Student: Which surface of the target does this binder cover?

Tutor: A patch of strands, loops and a stretch of helix on a WbuC family cupin fold metalloprotein from a Gammaproteobacteria bacterium. It mixes aromatic, charged and small nonpolar side chains. All structures and outcomes here are computed, and none is confirmed by experiment.

Student: The target sequence is: MRIPAPDRAAGRLSPRCSQASGPGCRLTGCGVKLLSRTLLDELVAKAAASPRARAHHNLHAGPEDPVQRFVVVARANSYFRPHCHAARSELAVIVRGRFDVLTFDAAGRVTARYGVGDGTGAIAYETPPATWHTLVPGPEGGAFLEIKEGPYDPATSSEFAAWAPAEGHAAVPGFLEWLRRAQPGDTPPG

The starting 66-residue minibinder, our first reference, is: GDEEAEEMAERVKEIAKERGVKNASKLTVVQLPNGKFAPLFKEVPDDNYWLIDEIEKIIEEIEEEE

Computed backbone of the complex, before any changes:
């Protein structure tokens, strides 16, 4: 039988649940979280001002969340250093623009190149564990939602490719230009 | 400018140390055209962005106090 109990003062809604103020809300964490166009536009502005030419926003509550979920907005010149995840896969859903995904062998020879997003017919990609890879933003930049297994654990973190320059290194502009045009079989410069 | 960014970087490193945030010693900071500050790392220890998150929180707290 479904007879609702009368709502008395003692049975009122929990006084601890605060109302969310909208997408990307910084108030205490109740309510539906939206990945909204407004949030993406805010991240575009932040990325334009960032020395890394990208910005991210976490949807998960913290590093302990068993499902890590975040959005990244990247400008065309953002450099994602080639890297590898030994034990975990990584799923990305393109929500704006286009990215090229490159995979490599351990020495840096390009093994494949995939277009994902606008104009490509592909919406998302997933890298399996132990795959050297990177993203190259298209000429108008883009945005993606990344989902991966949590909790965050530094002991299972990514390994960066020794044959690729670190962020901020003087070699990065030339290396990024190589990434933009590299095809299967090509080897990294220098 | 550069002096303000260096002062911010030192304040951020002190607070990060007090909070147990590791690897902040490679931090530099730039002042953006709007007067706010952003971190710059030449190496990020992993691709999960947690160091950037922690440092940006500290920067925001300092900026909100001013």
């Amino acid at each position: 039988m479904r007879i609702p109990a009368p709502d008395r003062a003692a049975g009122r809604l929990s006084p601890r649940c605060s109302q969310a103020s909208g997408p990307g809300c910084r108030l205490t964490g109740c309510g539906v979280k939206l990945l909204s166009r407004t949030l993406l536009d805010e991240l575009v502005a932040k990325a334009a001002a960032s020395p890394r030419a990208r910005a991210h926003h976490n949807l998960h509550a913290g590093p302990e969340d068993p499902v890590q979920r975040f959005v990244v907005v990247a400008r065309a010149n953002s450099y994602f250093r080639p890297h590898c995840h030994a034990a975990r896969s990584e799923l990305a859903v393109i929500v704006r623009g286009r990215f090229d995904v490159l995979t490599f062998d351990a020495a840096g020879r390009v093994t494949a190149r995939y277009g994902v997003g606008d104009g490509t017919g592909a919406i998302a990609y997933e890298t399996p564990p132990a795959t050297w890879h990177t993203l190259v933003p298209g000429p108008e930049g883009g945005a993606f939602l990344e989902i991966k297994e949590g909790p965050y654990d530094p002991a299972t973190s990514s390994e960066f490719a020794a044959w690729a320059p670190a962020e901020g290194h003087a070699a990065v502009p030339g290396f990024l230009e190589w990434l933009r045009r590299a095809q299967p079989g090509d080897t990294p410069p220098g | 400018g550069d002096e303000e960014a260096e002062e911010m970087a030192e304040r951020v490193k002190e607070i990060a140390k007090e909070r147990g945030v590791k690897n902040a010693s490679k931090l530099t900071v730039v002042q953006l055209p709007n007067g706010k500050f952003a971190p710059l790392f030449k190496e990020v220890p992993d691709d999960n962005y947690w160091l950037i998150d922690e440092i940006e929180k500290i920067i925001e707290e300092i900026e909100e106090e001013e």

What does K42P/Y49F do to it?

Tutor: The binder's loop residue K42 grazes target A166 and E167, while Y49, in its second helix, hydrogen-bonds to target R54 and rests against H56 and F70. Computed binding goes up, and this mutant becomes the reference. F49 lacks that hydrogen bond but adds packing against target N58, and P42 makes only light contacts. Proline may steady the loop, though this pair alone cannot assign credit.

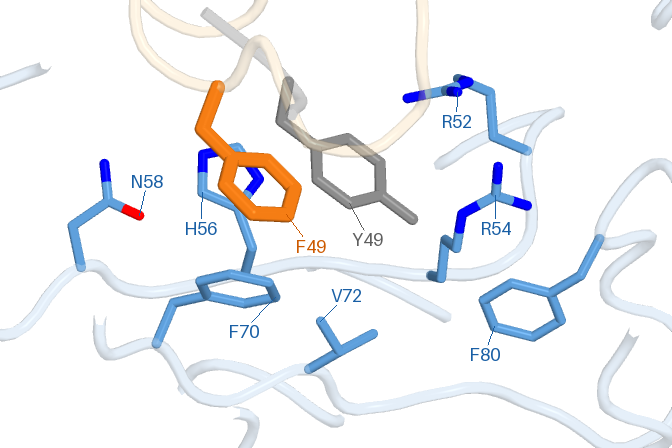
Y49F, with the old side chain gray, the new one orange, and target residues including R54, H56 and F70 blue. The close-ups each come from a single predicted structure, whose polar contacts are dashed; the description keeps to bonds found in a majority of the models.

Student: What about N48L/E56D?

Tutor: Loop residue N48 lies against target Y152, and E56 in the second helix forms a salt bridge with target K46. Predicted affinity decreases sharply, and the binder has no reliable placement. Aspartate may be too short for the bridge, or position 48 may need a polar group.

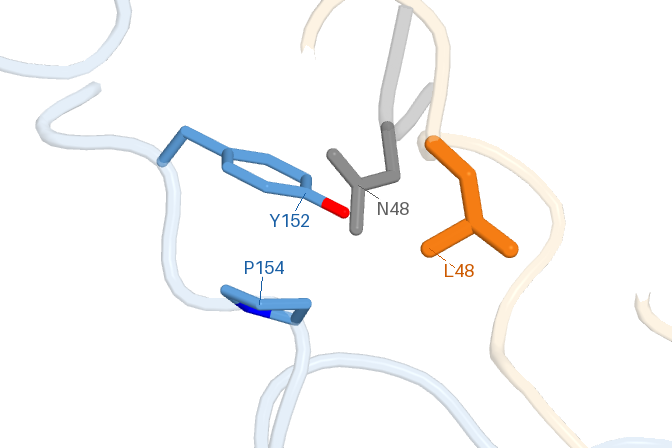
N48L beside target Y152 and P154.

Student: And P39F?

Tutor: P39, in the binder's second strand, only brushes target P51 and R52. The modelled interaction gets weaker. The binding geometry becomes uncertain, so I can only suggest that proline helps shape this strand.

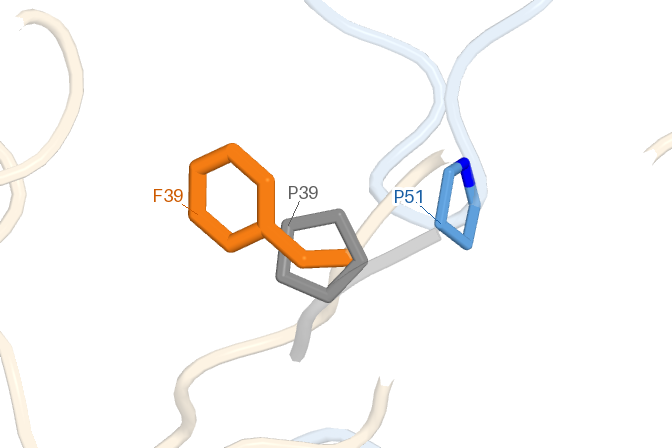
P39F near target P51.

Student: How does F49L/D53Y fare?

Tutor: Both sit in the second helix, where F49 contacts target H56, N58 and F70, and D53 hydrogen-bonds to H56. The pair is predicted to be strongly deleterious. No trustworthy complex emerges; perhaps a bulky tyrosine cannot replace aspartate's short polar link.

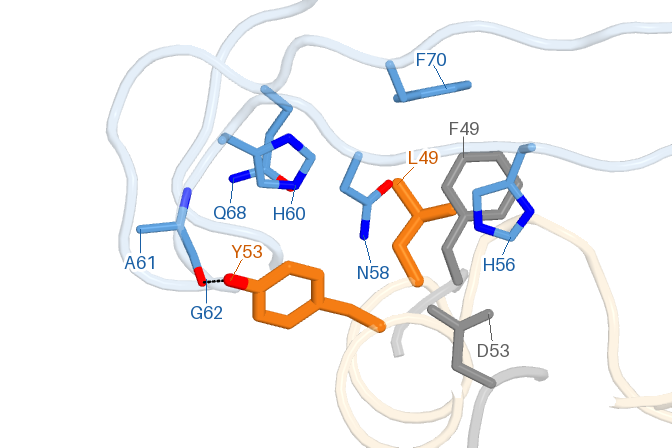
F49L/D53Y with target residues including H56, N58 and F70.

Student: What happens with L32G?

Tutor: L32, in the first strand, leans on target P51. Computed binding holds level, so the reference stays. Glycine hardly reaches P51, and binder L40 and F41 lose contacts, but new packing by binder P45 on target S158 and F160 may compensate.

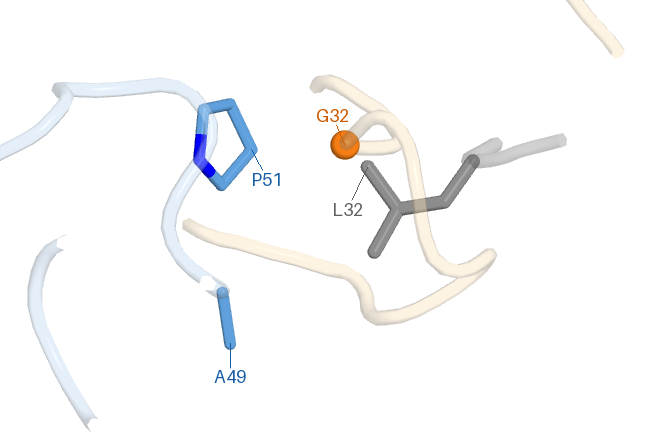
L32G beside target A49 and P51.

Student: And V44I/F49Y?

Tutor: Loop residue V44 skims target F160, and F49 sits against H56, N58 and F70. This mutant is predicted to be neutral and is not kept. I44 remains peripheral, while Y49 makes a backbone hydrogen bond with target H56 and reaches V72. Salt bridges to target R52 and R54 pass from binder D46 to D47, possibly an even trade.

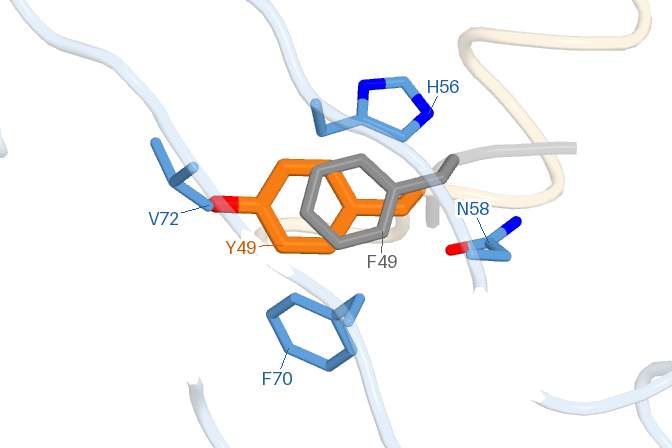
F49Y among target H56, N58, F70 and V72.

Student: What does F49L do alone?

Tutor: It replaces the ring lying on target H56, N58 and F70. Predicted affinity is about unchanged, and F49 stays. Leucine still covers H56 and F70, so aromaticity seems dispensable. That points to D53Y, alone or in combination, as the earlier problem.

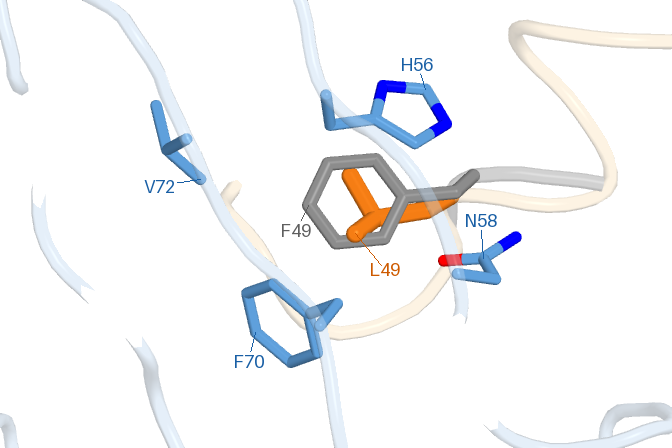
F49L facing target H56, N58, F70 and V72.

Student: And F49Y alone?

Tutor: This returns tyrosine to the spot where F49 meets target H56, N58 and F70. The modelled interaction is about as strong as before, so the reference stands. Y49 contacts H56, F70 and V72. Since the hydroxyl matters little here, K42P probably supplied the first mutant's gain.

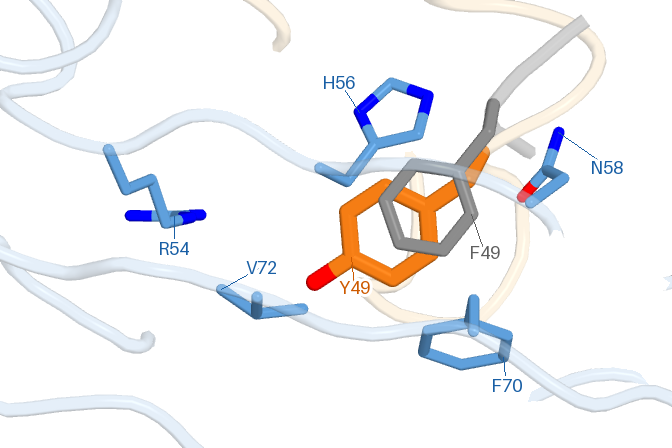
F49Y with target residues including R54, H56 and F70.

Student: What about E43L?

Tutor: E43, in the binder's loop, has only glancing contact with target F160. Computed binding goes down, with no dependable arrangement of the complex. That faint contact does not explain the loss.

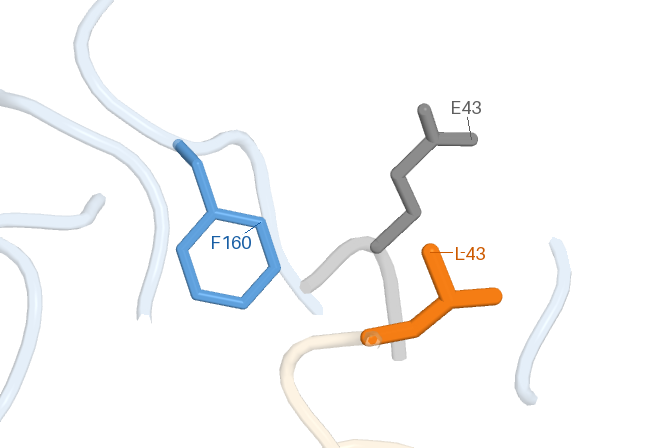
E43L near target F160.

Student: How does T28I/L32M compare?

Tutor: Both are in the first strand, where T28 has no persistent target contact and L32 rests on target P51. Predicted affinity increases, and both changes enter the reference. I28 makes no lasting contact either, and M32 still meets P51. Isoleucine may favor the strand, or flexible methionine may fit better, but their effects are not separated.

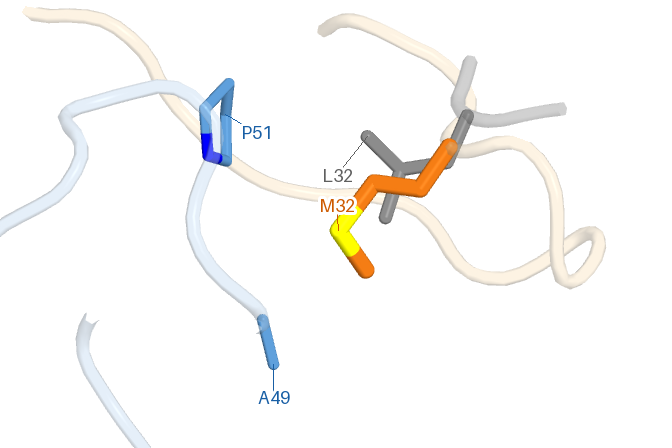
L32M beside target A49 and P51.

Student: And W50F?

Tutor: W50, in the second helix, packs against target P63 and Y152. The modelled interaction gets stronger, making this the reference. F50 merely grazes P63, so added contact is not the explanation. The smaller ring may be easier to accommodate.

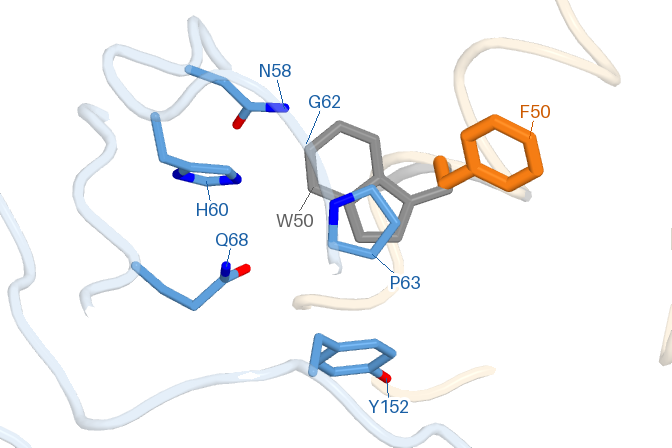
W50F with target residues including H60, P63 and Y152.

Student: What does N48F do?

Tutor: It replaces the loop asparagine that sits against target Y152. Computed binding goes down steeply. F48 still touches Y152, but binder F49 and F50 shift their contacts, and F41 leaves target R52. As N48L also appeared in a poor mutant, I infer that this loop prefers a small polar residue here.

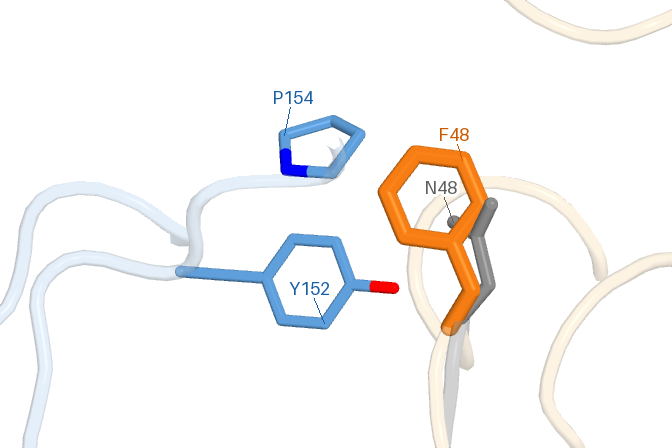
N48F beside target Y152 and P154.

Student: And E3K/P39A?

Tutor: E3, in the first helix, makes no stable target contact, and P39 lightly touches target P51 and R52. The combination is predicted to be deleterious. K3 and A39 keep those same patterns, although binder D47 loses its packing against target K148. Either change could be responsible.

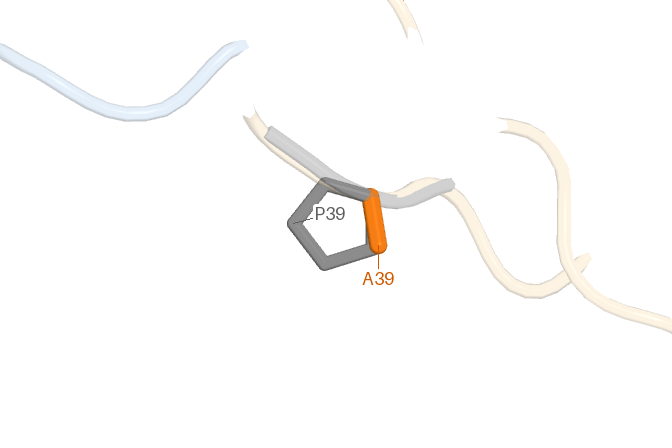
P39A, with no target residue close enough to draw.

Student: What about P39A by itself?

Tutor: It removes the same proline at the fringe of target P51 and R52. Predicted affinity decreases, so E3K is not needed for a loss. Alanine retains the faint contacts. With both small and large replacements disfavored, proline's backbone constraint is the likely asset.

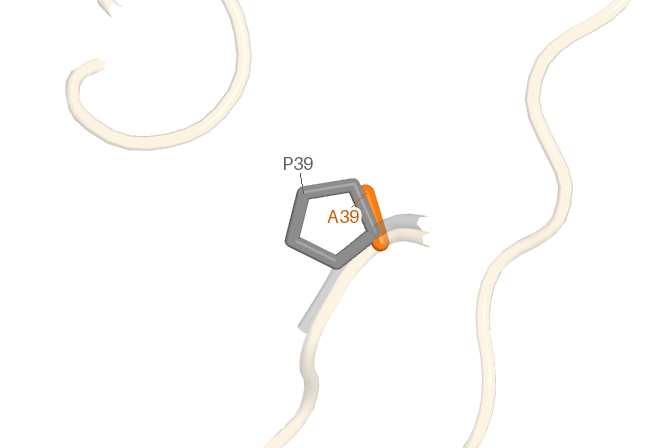
P39A, without any target residue in drawing range.

Student: And A38G?

Tutor: A38, in the second strand, presses on target P51. The change is predicted to be beneficial and joins the reference. Glycine scarcely touches P51, but binder M32 gains packing against target S50 and P51. Removing the methyl group may let the neighboring strand settle closer.

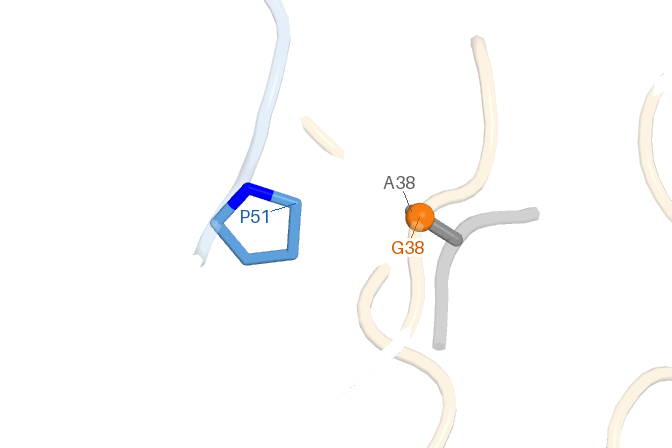
A38G next to target P51.

Student: Which design comes out best overall?

Tutor: The one carrying T28I/L32M/A38G/K42P/Y49F/W50F, whose computed binding is far above the start and whose interface is confidently predicted. Its sequence is: GDEEAEEMAERVKEIAKERGVKNASKLIVVQMPNGKFGPLFPEVPDDNFFLIDEIEKIIEEIEEEE

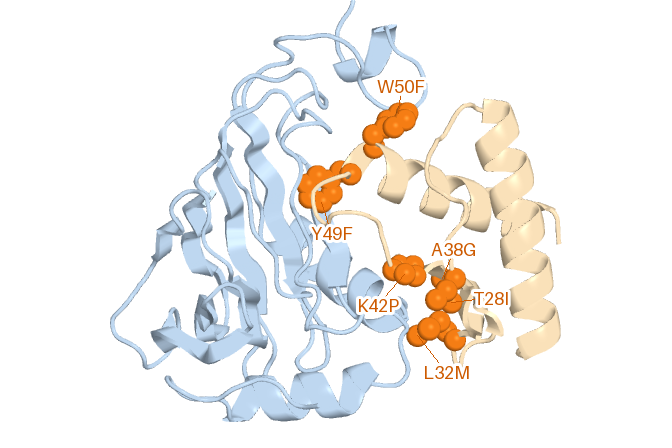
The final complex, with the target pale blue, the binder pale orange, and side chains that differ from the start as orange spheres.

Student: So what does this target want from a binder?

Tutor: The predictions favor nonpolar side chains at binder positions 30, 32 and 40 around target P51, although 32 tolerates glycine. Position 49 covers target H56 and F70 about equally well with phenylalanine, tyrosine or leucine. Binder F41 lies against target R52 and forms a backbone hydrogen bond with E167.

Acidic binder residues supply polar links: D46 to target R52 and R54, D47 to K148, E56 to K46, and D53 to H56. Around these, the predictions prefer glycine at 38, proline at 39 and probably 42, asparagine at 48, and phenylalanine over tryptophan at 50. They argue against replacing P39, putting leucine at 43 or placing a large hydrophobic group at 48. D53Y and E56D are also suspect, though each appears only alongside another change.